The target is a VOC domain-containing protein from Acidobacteriota.

Target sequence: MADFLVPTHGTICWHELASRDLEAAKAFYKEMFGWELAKSNVSPVAYDEIHIGGRAVGGMMAIDESWGPEPPPSNWTAYIAVENADETAEAIKANGGTVNHGPFDAPGVGRIVLCSDPCGAHFALIQFAAG

Starting binder: SKTLQEYLEELAELMGLSPGQTIALNLIMGYQAERDDEKAEEAAREAVEEYKKTKDPEAVGEVLRRYAQ

Co-folded model of the target and the binder:
């Protein structure tokens, strides 16, 4: 993700797994596909980067009690790069989609919106920081 | 909101979170804020204070879980 040009509007640029049992999920994907998983050891939020062929392509994160009493089921979310997260979120709502969370800023990364399409599939928008 | 976002920014900076961890923290706290914005802000404020006091990521996690109830 770092060291590349900002992806073109509409590009699927990142993939995130949120899992109700992160350790079991890590074991499964490693066994099935040989993914390299890079863990950070300074976070209260468990997060592993997925590396394939030496490239970071996504991440895995835990769903636990910090998500609240009714957390979502385990899921994958595709992140779609956009030029303007706020404008795209409004367009999504106008075209039958739903904005479930955000827009909100992830400092140093960009502005993110969690969305659903009109048929209930979840995806995310990311507007990379201009700098 | 400006206050929740400011606390999350401070927490991520203090703990040296990676970009992925920063996104994960914001997703979790955004989810909490949709249920109760004031409570989510309080959680983030207490998480910052807990890390300053203990320098213990586990203790920060306990704060976030407690407020999620």
């Amino acid at each position: 993700m770092a060291d590349f040009l900002v992806p073109t509007h509409g590009t699927i640029c990142w993939h995130e797994l949120a899992s109700r049992d992160l350790e079991a999920a890590k074991a499964f994907y490693k066994e099935m596909f040989g993914w390299e998983l890079a863990k950070s050891n300074v976070s209260p939020v468990a997060y592993d980067e997925i590396h394939i062929g030496g490239r970071a392509v996504g991440g895995m994160m835990a769903i636990d009690e910090s998500w609240g009493p009714e957390p979502p089921p385990s899921n994958w979310t595709a992140y779609i790069a956009v030029e303007n997260a706020d404008e795209t979120a409004e367009a999504i709502k106008a075209n039958g989609g739903t904005v479930n969370h955000g827009p909100f800023d992830a400092p140093g990364v960009g502005r993110i919106v969690l969305c659903s399409d009109p048929c209930g599939a979840h995806f995310a928008l990311i507007q990379f920081a201009a700098g | 909101s400006k206050t929740l976002q400011e606390y999350l920014e401070e927490l991520a900076e203090l703990m040296g979170l990676s970009p992925g961890q920063t996104i994960a923290l914001n997703l979790i706290m955004g989810y909490q804020a949709e249920r109760d914005d004031e409570k989510a802000e309080e959680a983030a404020r207490e998480a910052v204070e807990e890390y300053k006091k203990t320098k213990d990521p586990e203790a920060v996690g306990e704060v976030l879980r407690r407020y999620a109830q």

All structures and outcomes here are computed predictions, and none has been tested experimentally.

## Mutant 1: Tyr31→Asn and Pro57→Val

On a quick pass, Tyr31→Asn with Pro57→Val is predicted to hurt binding relative to the starting design, which remains the current lead. The binder's Tyr31, in helix 2, packs against target Trp67, Pro72 and His101 and hydrogen-bonds to the Glu70 backbone. Asn only grazes that area, and binder Ile28 and Gln32 lose their hold on target Ser66. In helix 4, Val57 meets target Asn41 and Val42 instead of Ser43. Losing the aromatic ring is the likelier cost, though the pair isn't separated.

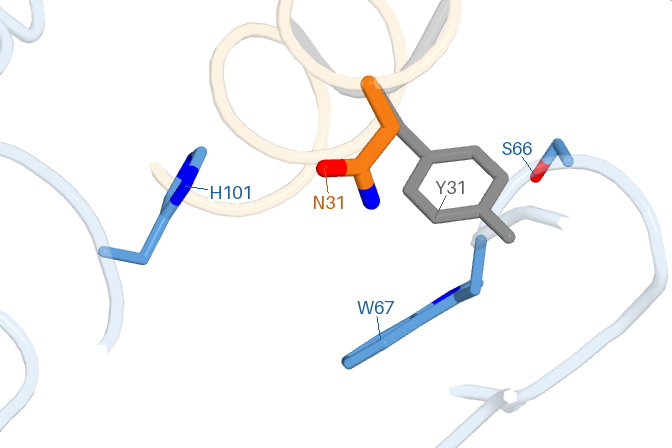
Tyr31→Asn near target Ser66, Trp67 and His101, with the old side chain in gray (overlaid on the new pose), the new one in orange and target residues in blue. In every panel, a dashed line is a polar contact in that particular model; the description keeps to bonds found in a majority of the models.

## Mutant 2: Asn26→Tyr

With Asn26→Tyr, predicted affinity stays about where it was. Both side chains rest on target Phe104 from helix 2, and Tyr adds a hydrogen bond to the Asp105 backbone. That bond may merely replace one to water. The replacement isn't kept.

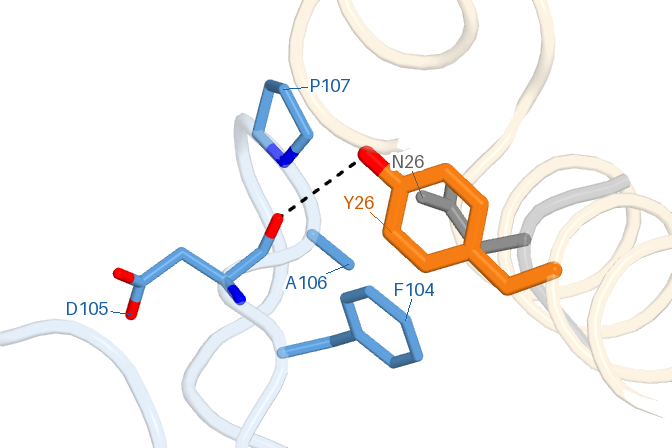
Asn26→Tyr beside target Phe104, Asp105, Ala106 and Pro107.

## Mutant 3: Gln32→Leu and Leu64→Ser

Together, Gln32→Leu and Leu64→Ser make for a worse binder in the model and are dropped. Leu cannot reproduce Gln32's hydrogen bond to the target's Ser66 backbone, and binder Arg35 also comes off target Pro69. Binder position 64 only brushes Ser66 either way. The lost bond is a plausible cause, but Ser could also weaken helix 4.

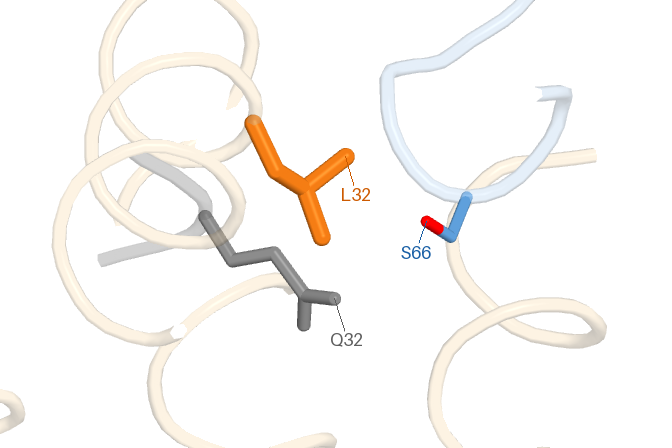
Gln32→Leu next to target Ser66.

## Mutant 4: Glu34→Lys and Ala68→Leu

Computed binding after Glu34→Lys and Ala68→Leu is worse than that of the current lead, which stays. Originally, binder Glu34 touches target His101 and Ala68 sits against target Ser66. The mutant cannot be placed reliably on the target, so its contacts can't tell us whether the charge reversal or the added bulk is responsible.

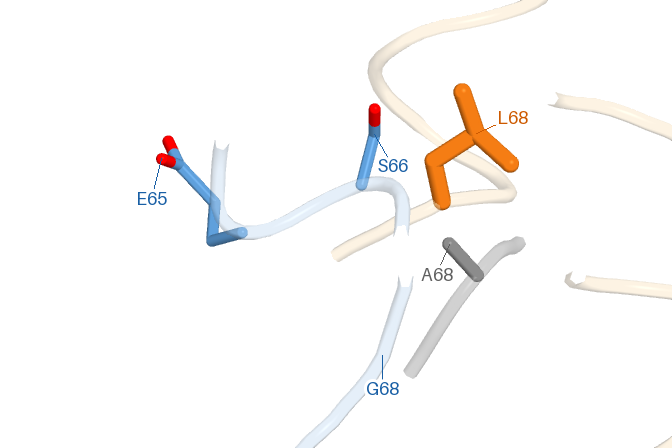
Ala68→Leu near target Glu65, Ser66 and Gly68.

## Mutant 5: Arg65→Lys

Arg65→Lys looks binding-neutral in the prediction and isn't kept. From helix 4, Lys lies against target Glu65 and Ser66 just as Arg does. Either long, positive side chain seems to suit this spot beside an acidic residue.

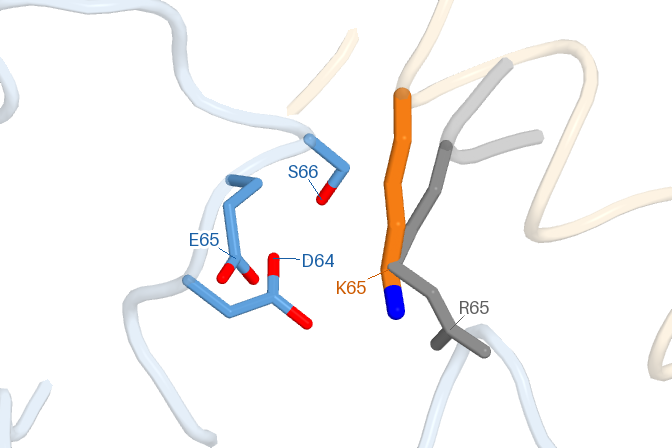
Arg65→Lys alongside target Asp64, Glu65 and Ser66.

## Mutant 6: Gly61→Arg

Given Gly61→Arg, affinity is expected to stay put, and so does the current lead. Gly61, in helix 4, hardly reaches target Pro44, while Arg packs against it. Meanwhile, binder Arg65 loses target Ser66 and contacts around target His101 reshuffle, so gains and losses may cancel.

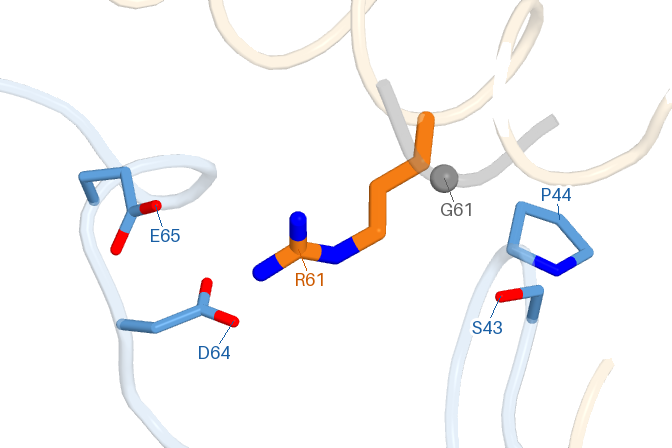
Gly61→Arg near target Ser43, Pro44, Asp64 and Glu65.

## Mutant 7: Ala68→Glu

Ala68→Glu makes for a weaker predicted binder and is discarded. Glu still touches target Ser66, but binder Arg65 lets go of target Glu65. An acid near the target's Asp64 and Glu65 may be repelled. Leu here was also part of a weaker mutant, so size could matter too.

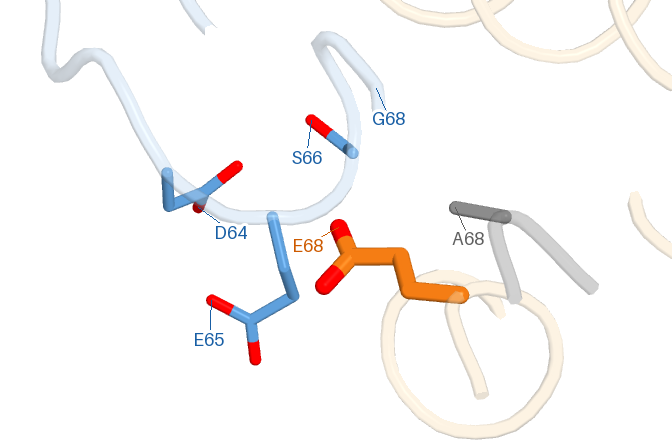
Ala68→Glu near target Asp64, Glu65, Ser66 and Gly68.

## Mutant 8: Leu25→Phe and Arg65→Tyr

After Leu25→Phe and Arg65→Tyr, modelled binding falls below that of the current lead, and neither is kept. Phe25, in helix 2, meets target Val45 just as Leu does. Tyr65 retains target Glu65 but loses Ser66, as does binder Ile28. Since Lys65 was tolerated, removing the positive charge is a reasonable suspect, although Phe25 may contribute.

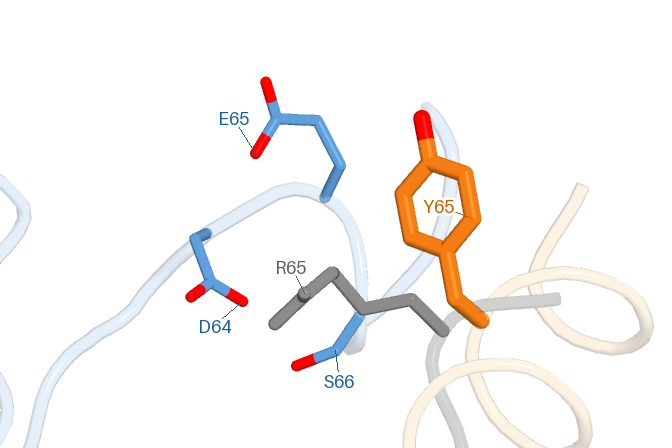
Arg65→Tyr beside target Asp64, Glu65 and Ser66.

## Mutant 9: Pro57→Phe

A first look at Pro57→Phe predicts that it helps binding, and it becomes the current lead. Pro57 lies against target Ser43, whereas Phe reaches Val42. Binder Leu17 also settles onto target Val45, though Met15 leaves target Pro44. A large hydrophobic ring probably covers this valine-bearing loop better. Val57 reached Val42 too, but it is smaller and came paired with the loss of Tyr31.

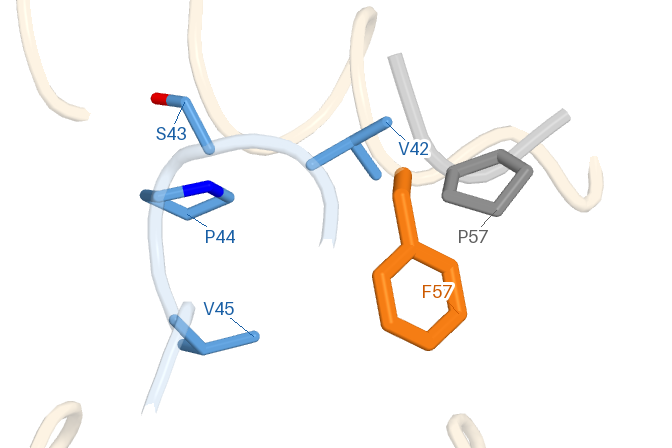
Pro57→Phe at the target loop of Val42, Ser43, Pro44 and Val45.

## Mutant 10: Leu17→Met and Ala24→Trp

With Leu17→Met and Ala24→Trp, expected affinity drops sharply, so both are left behind. In the current lead, the loop residue Leu17 touches target Val45, and Ala24 in helix 2 faces target Val45 and Met61. No trustworthy binding mode emerges for the mutant. A broad, rigid indole may not fit at position 24, but that is a guess, and Met17 isn't cleared.

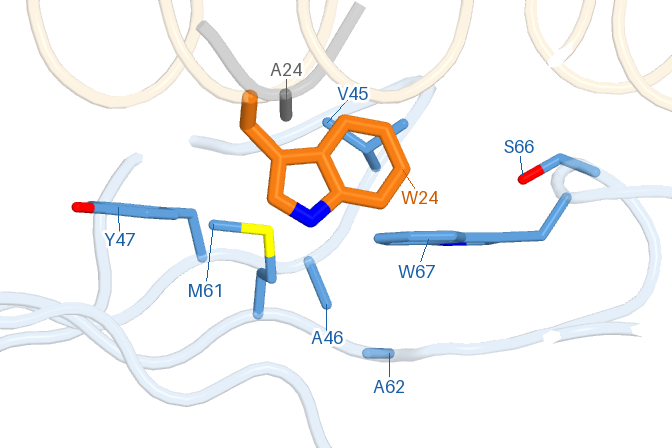
Ala24→Trp among target Val45, Tyr47, Met61 and Trp67.

## Mutant 11: Glu58→Pro

Against this target, Glu58→Pro gives a poorer predicted binder and is dropped. Glu58's faint contact with target Ser43 disappears, and binder Leu64 comes away from target Pro44. Proline restricts the backbone and lacks an amide hydrogen, so it may alter how helix 4 sits.

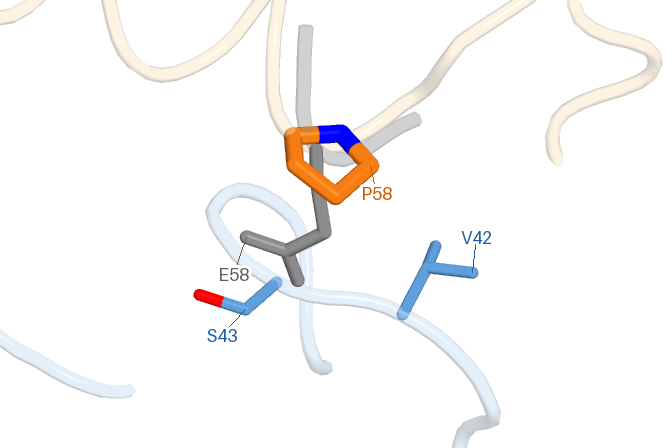
Glu58→Pro near target Val42 and Ser43.

## Mutant 12: Leu27→Lys

Predicted binding after Leu27→Lys beats that of the current lead, and this mutant takes over. Leu27, in helix 2, packs against target Met61, Trp67 and Leu114. Lys gives up Trp67 but keeps Met61 and Leu114, while adding a salt bridge to target Glu16 and a hydrogen bond to Thr77. The likely lesson is that this greasy-looking pocket holds polar partners: lysine's carbon chain does much of leucine's job, and its amine reaches groups that leucine cannot satisfy.

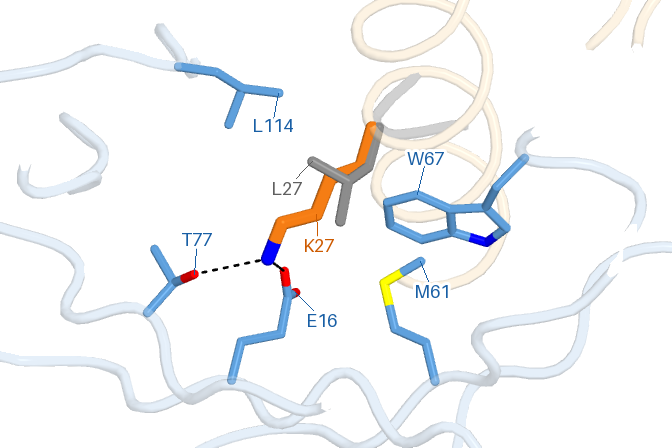
Leu27→Lys with target Glu16, Met61, Trp67, Thr77 and Leu114.

## Mutant 13: Ala24→Lys and Asn26→His

Ala24→Lys with Asn26→His appears to help binding in the model, and both join the current lead. Ala24 at this stage touches only target Met61. Lys adds packing on Val45 and hydrogen bonds to the backbone of target Pro44 and Ala46. His26 keeps what Asn26 has by now, a hydrogen bond to target His101 and packing on His101 and Phe104.

The visible gain is at position 24, where a slim, flexible chain may reach the loop's carbonyls in a way Trp could not. Neither replacement is tested alone, though, so the credit stays shared.

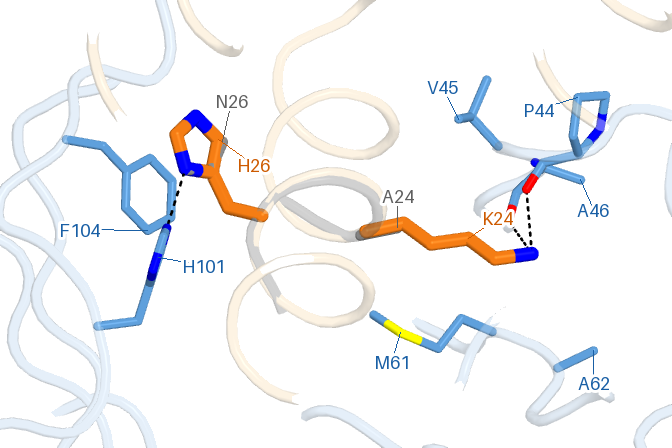
Ala24→Lys and Asn26→His with target Pro44, Val45, Ala46, Met61, His101 and Phe104.

## Mutant 14: Tyr51→Phe

With Tyr51→Phe, computed affinity goes down, so Tyr stays. This helix 3 position makes no lasting contact with the target as either residue, and the interface doesn't explain the result. The hydroxyl may matter within the binder itself.

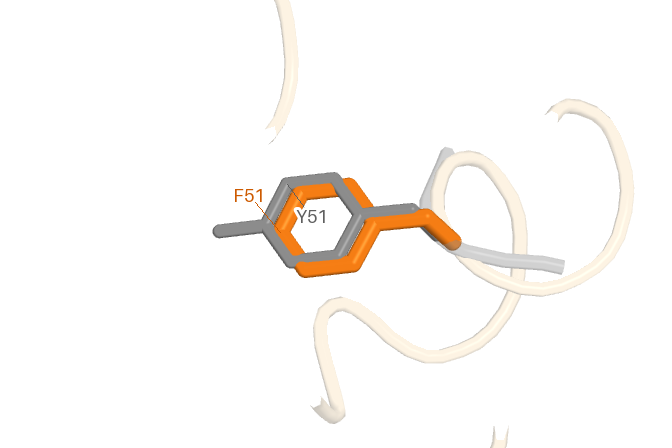
Tyr51→Phe, with no target residue close enough to draw.

## Mutant 15: Lys24→Arg and Gly30→Asp

Lys24→Arg plus Gly30→Asp makes for a worse modelled binder, and neither is carried forward. Arg keeps Lys24's contacts and adds a hydrogen bond to the target's Ala62 backbone, packing on Trp67 and a salt bridge to Asp64. Asp30, in helix 2, presses on target Asn100 and His101, where Gly only grazed His101, and binder Gln5 loses His101. More contacts need not mean better predicted binding. Crowding or partial burial of Asp30 could be the cost, but Arg24 can't be excluded.

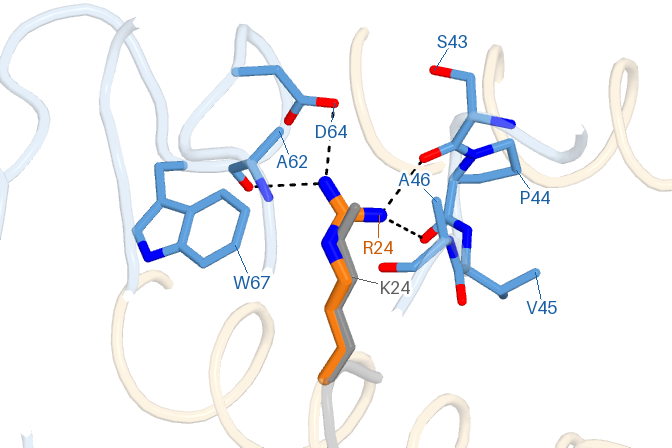
Lys24→Arg near target Pro44, Val45, Ala46, Ala62, Asp64 and Trp67.

## Mutant 16: Glu34→Gln

Binding after Glu34→Gln is predicted to be on par with that of the current lead, which is retained. Both residues just skim target Asn100 from helix 2, so the negative charge seems dispensable at this edge.

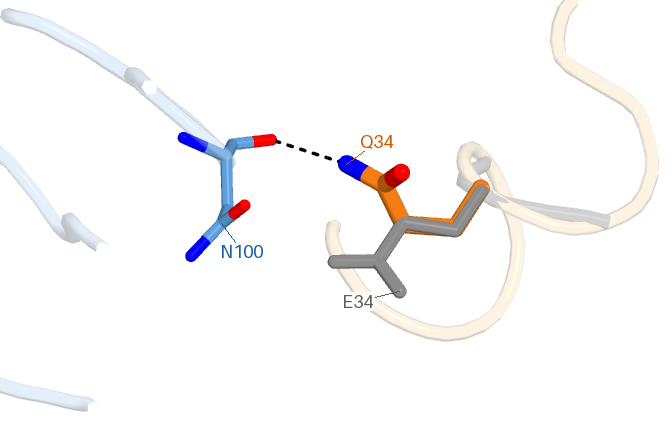
Glu34→Gln near target Asn100.

## Mutant 17: Glu34→Gln and Arg35→His

Glu34→Gln with Arg35→His comes out binding-neutral in the prediction and isn't adopted. Gln34 again skims target Asn100. His35 gives up Arg's packing on target Pro69, and binder Ile28 loses target Ser66. Because Gln34 alone was neutral, the Pro69 contact appears to be worth little.

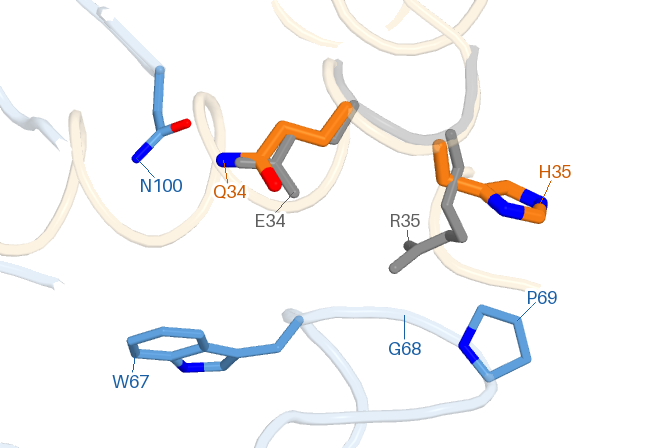
Arg35→His and Glu34→Gln near target Trp67, Gly68, Pro69 and Asn100.

## Mutant 18: His26→Leu and Ala68→Ser

With His26→Leu and Ala68→Ser, predicted affinity falls steeply, and both are rejected. Leu26 keeps target Phe104 but loses the hydrogen bond and packing with His101, which binder Gln5 also leaves. Ser68 stays on target Ser66 and adds a hydrogen bond to the Glu65 backbone. Position 26 may need a polar group, which Asn, Tyr and His all offer. However, every mutant that replaces Ala68 does worse, so either replacement could be responsible.

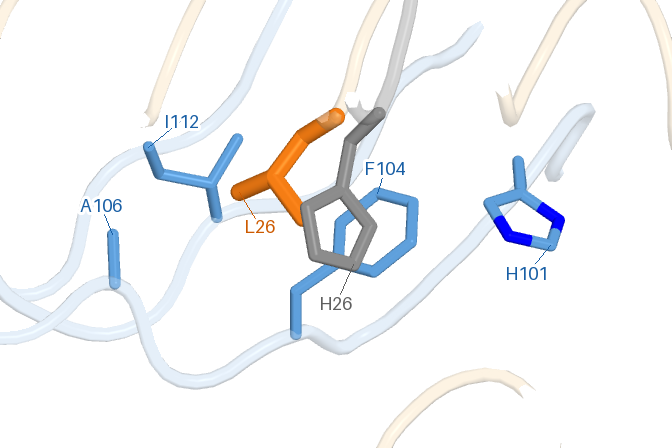
His26→Leu with target His101, Phe104, Ala106 and Ile112.

## The overall best and what the target wants

The best design is mutant 13, carrying Pro57→Phe, Leu27→Lys, Ala24→Lys and Asn26→His. It is predicted to bind far better than the starting design, with a confidently modelled interface.

Final binder: SKTLQEYLEELAELMGLSPGQTIKLHKIMGYQAERDDEKAEEAAREAVEEYKKTKDFEAVGEVLRRYAQ

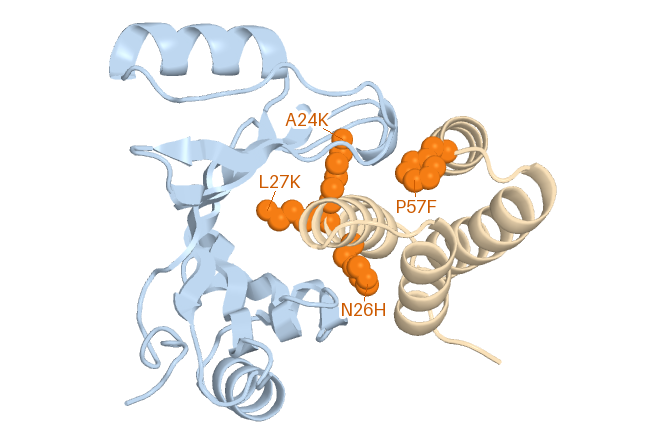
The final complex, with the target in pale blue, the binder in pale orange and the side chains that differ from the start as orange spheres.

The predictions favor an interface carried by the binder's helix 2, using side chains that both pack and make polar bonds. Lys27 is the clearest case, lying along target Met61 and Leu114 to reach Glu16 and Thr77. Lys24, bonding to the backbone of target Pro44 and Ala46, is favored together with His26, which engages target His101 and Phe104. Binder Tyr31 and Gln32 look worth keeping for the target's Ser66–Pro72 stretch, though each was only replaced as part of a pair.

On helix 4, the predictions favor a large hydrophobic ring at position 57 for the target's Val42–Val45 loop, Arg or Lys at 65, and a small Ala at 68. Binder positions 34, 35 and 61 tolerate the Gln, His and Arg tried there, respectively. The predictions argue against Glu68, Pro58 and removing the hydroxyl of Tyr51. On the weaker evidence of paired replacements, they also disfavor Trp24, Leu26, Asp30 and Tyr65 in the binder.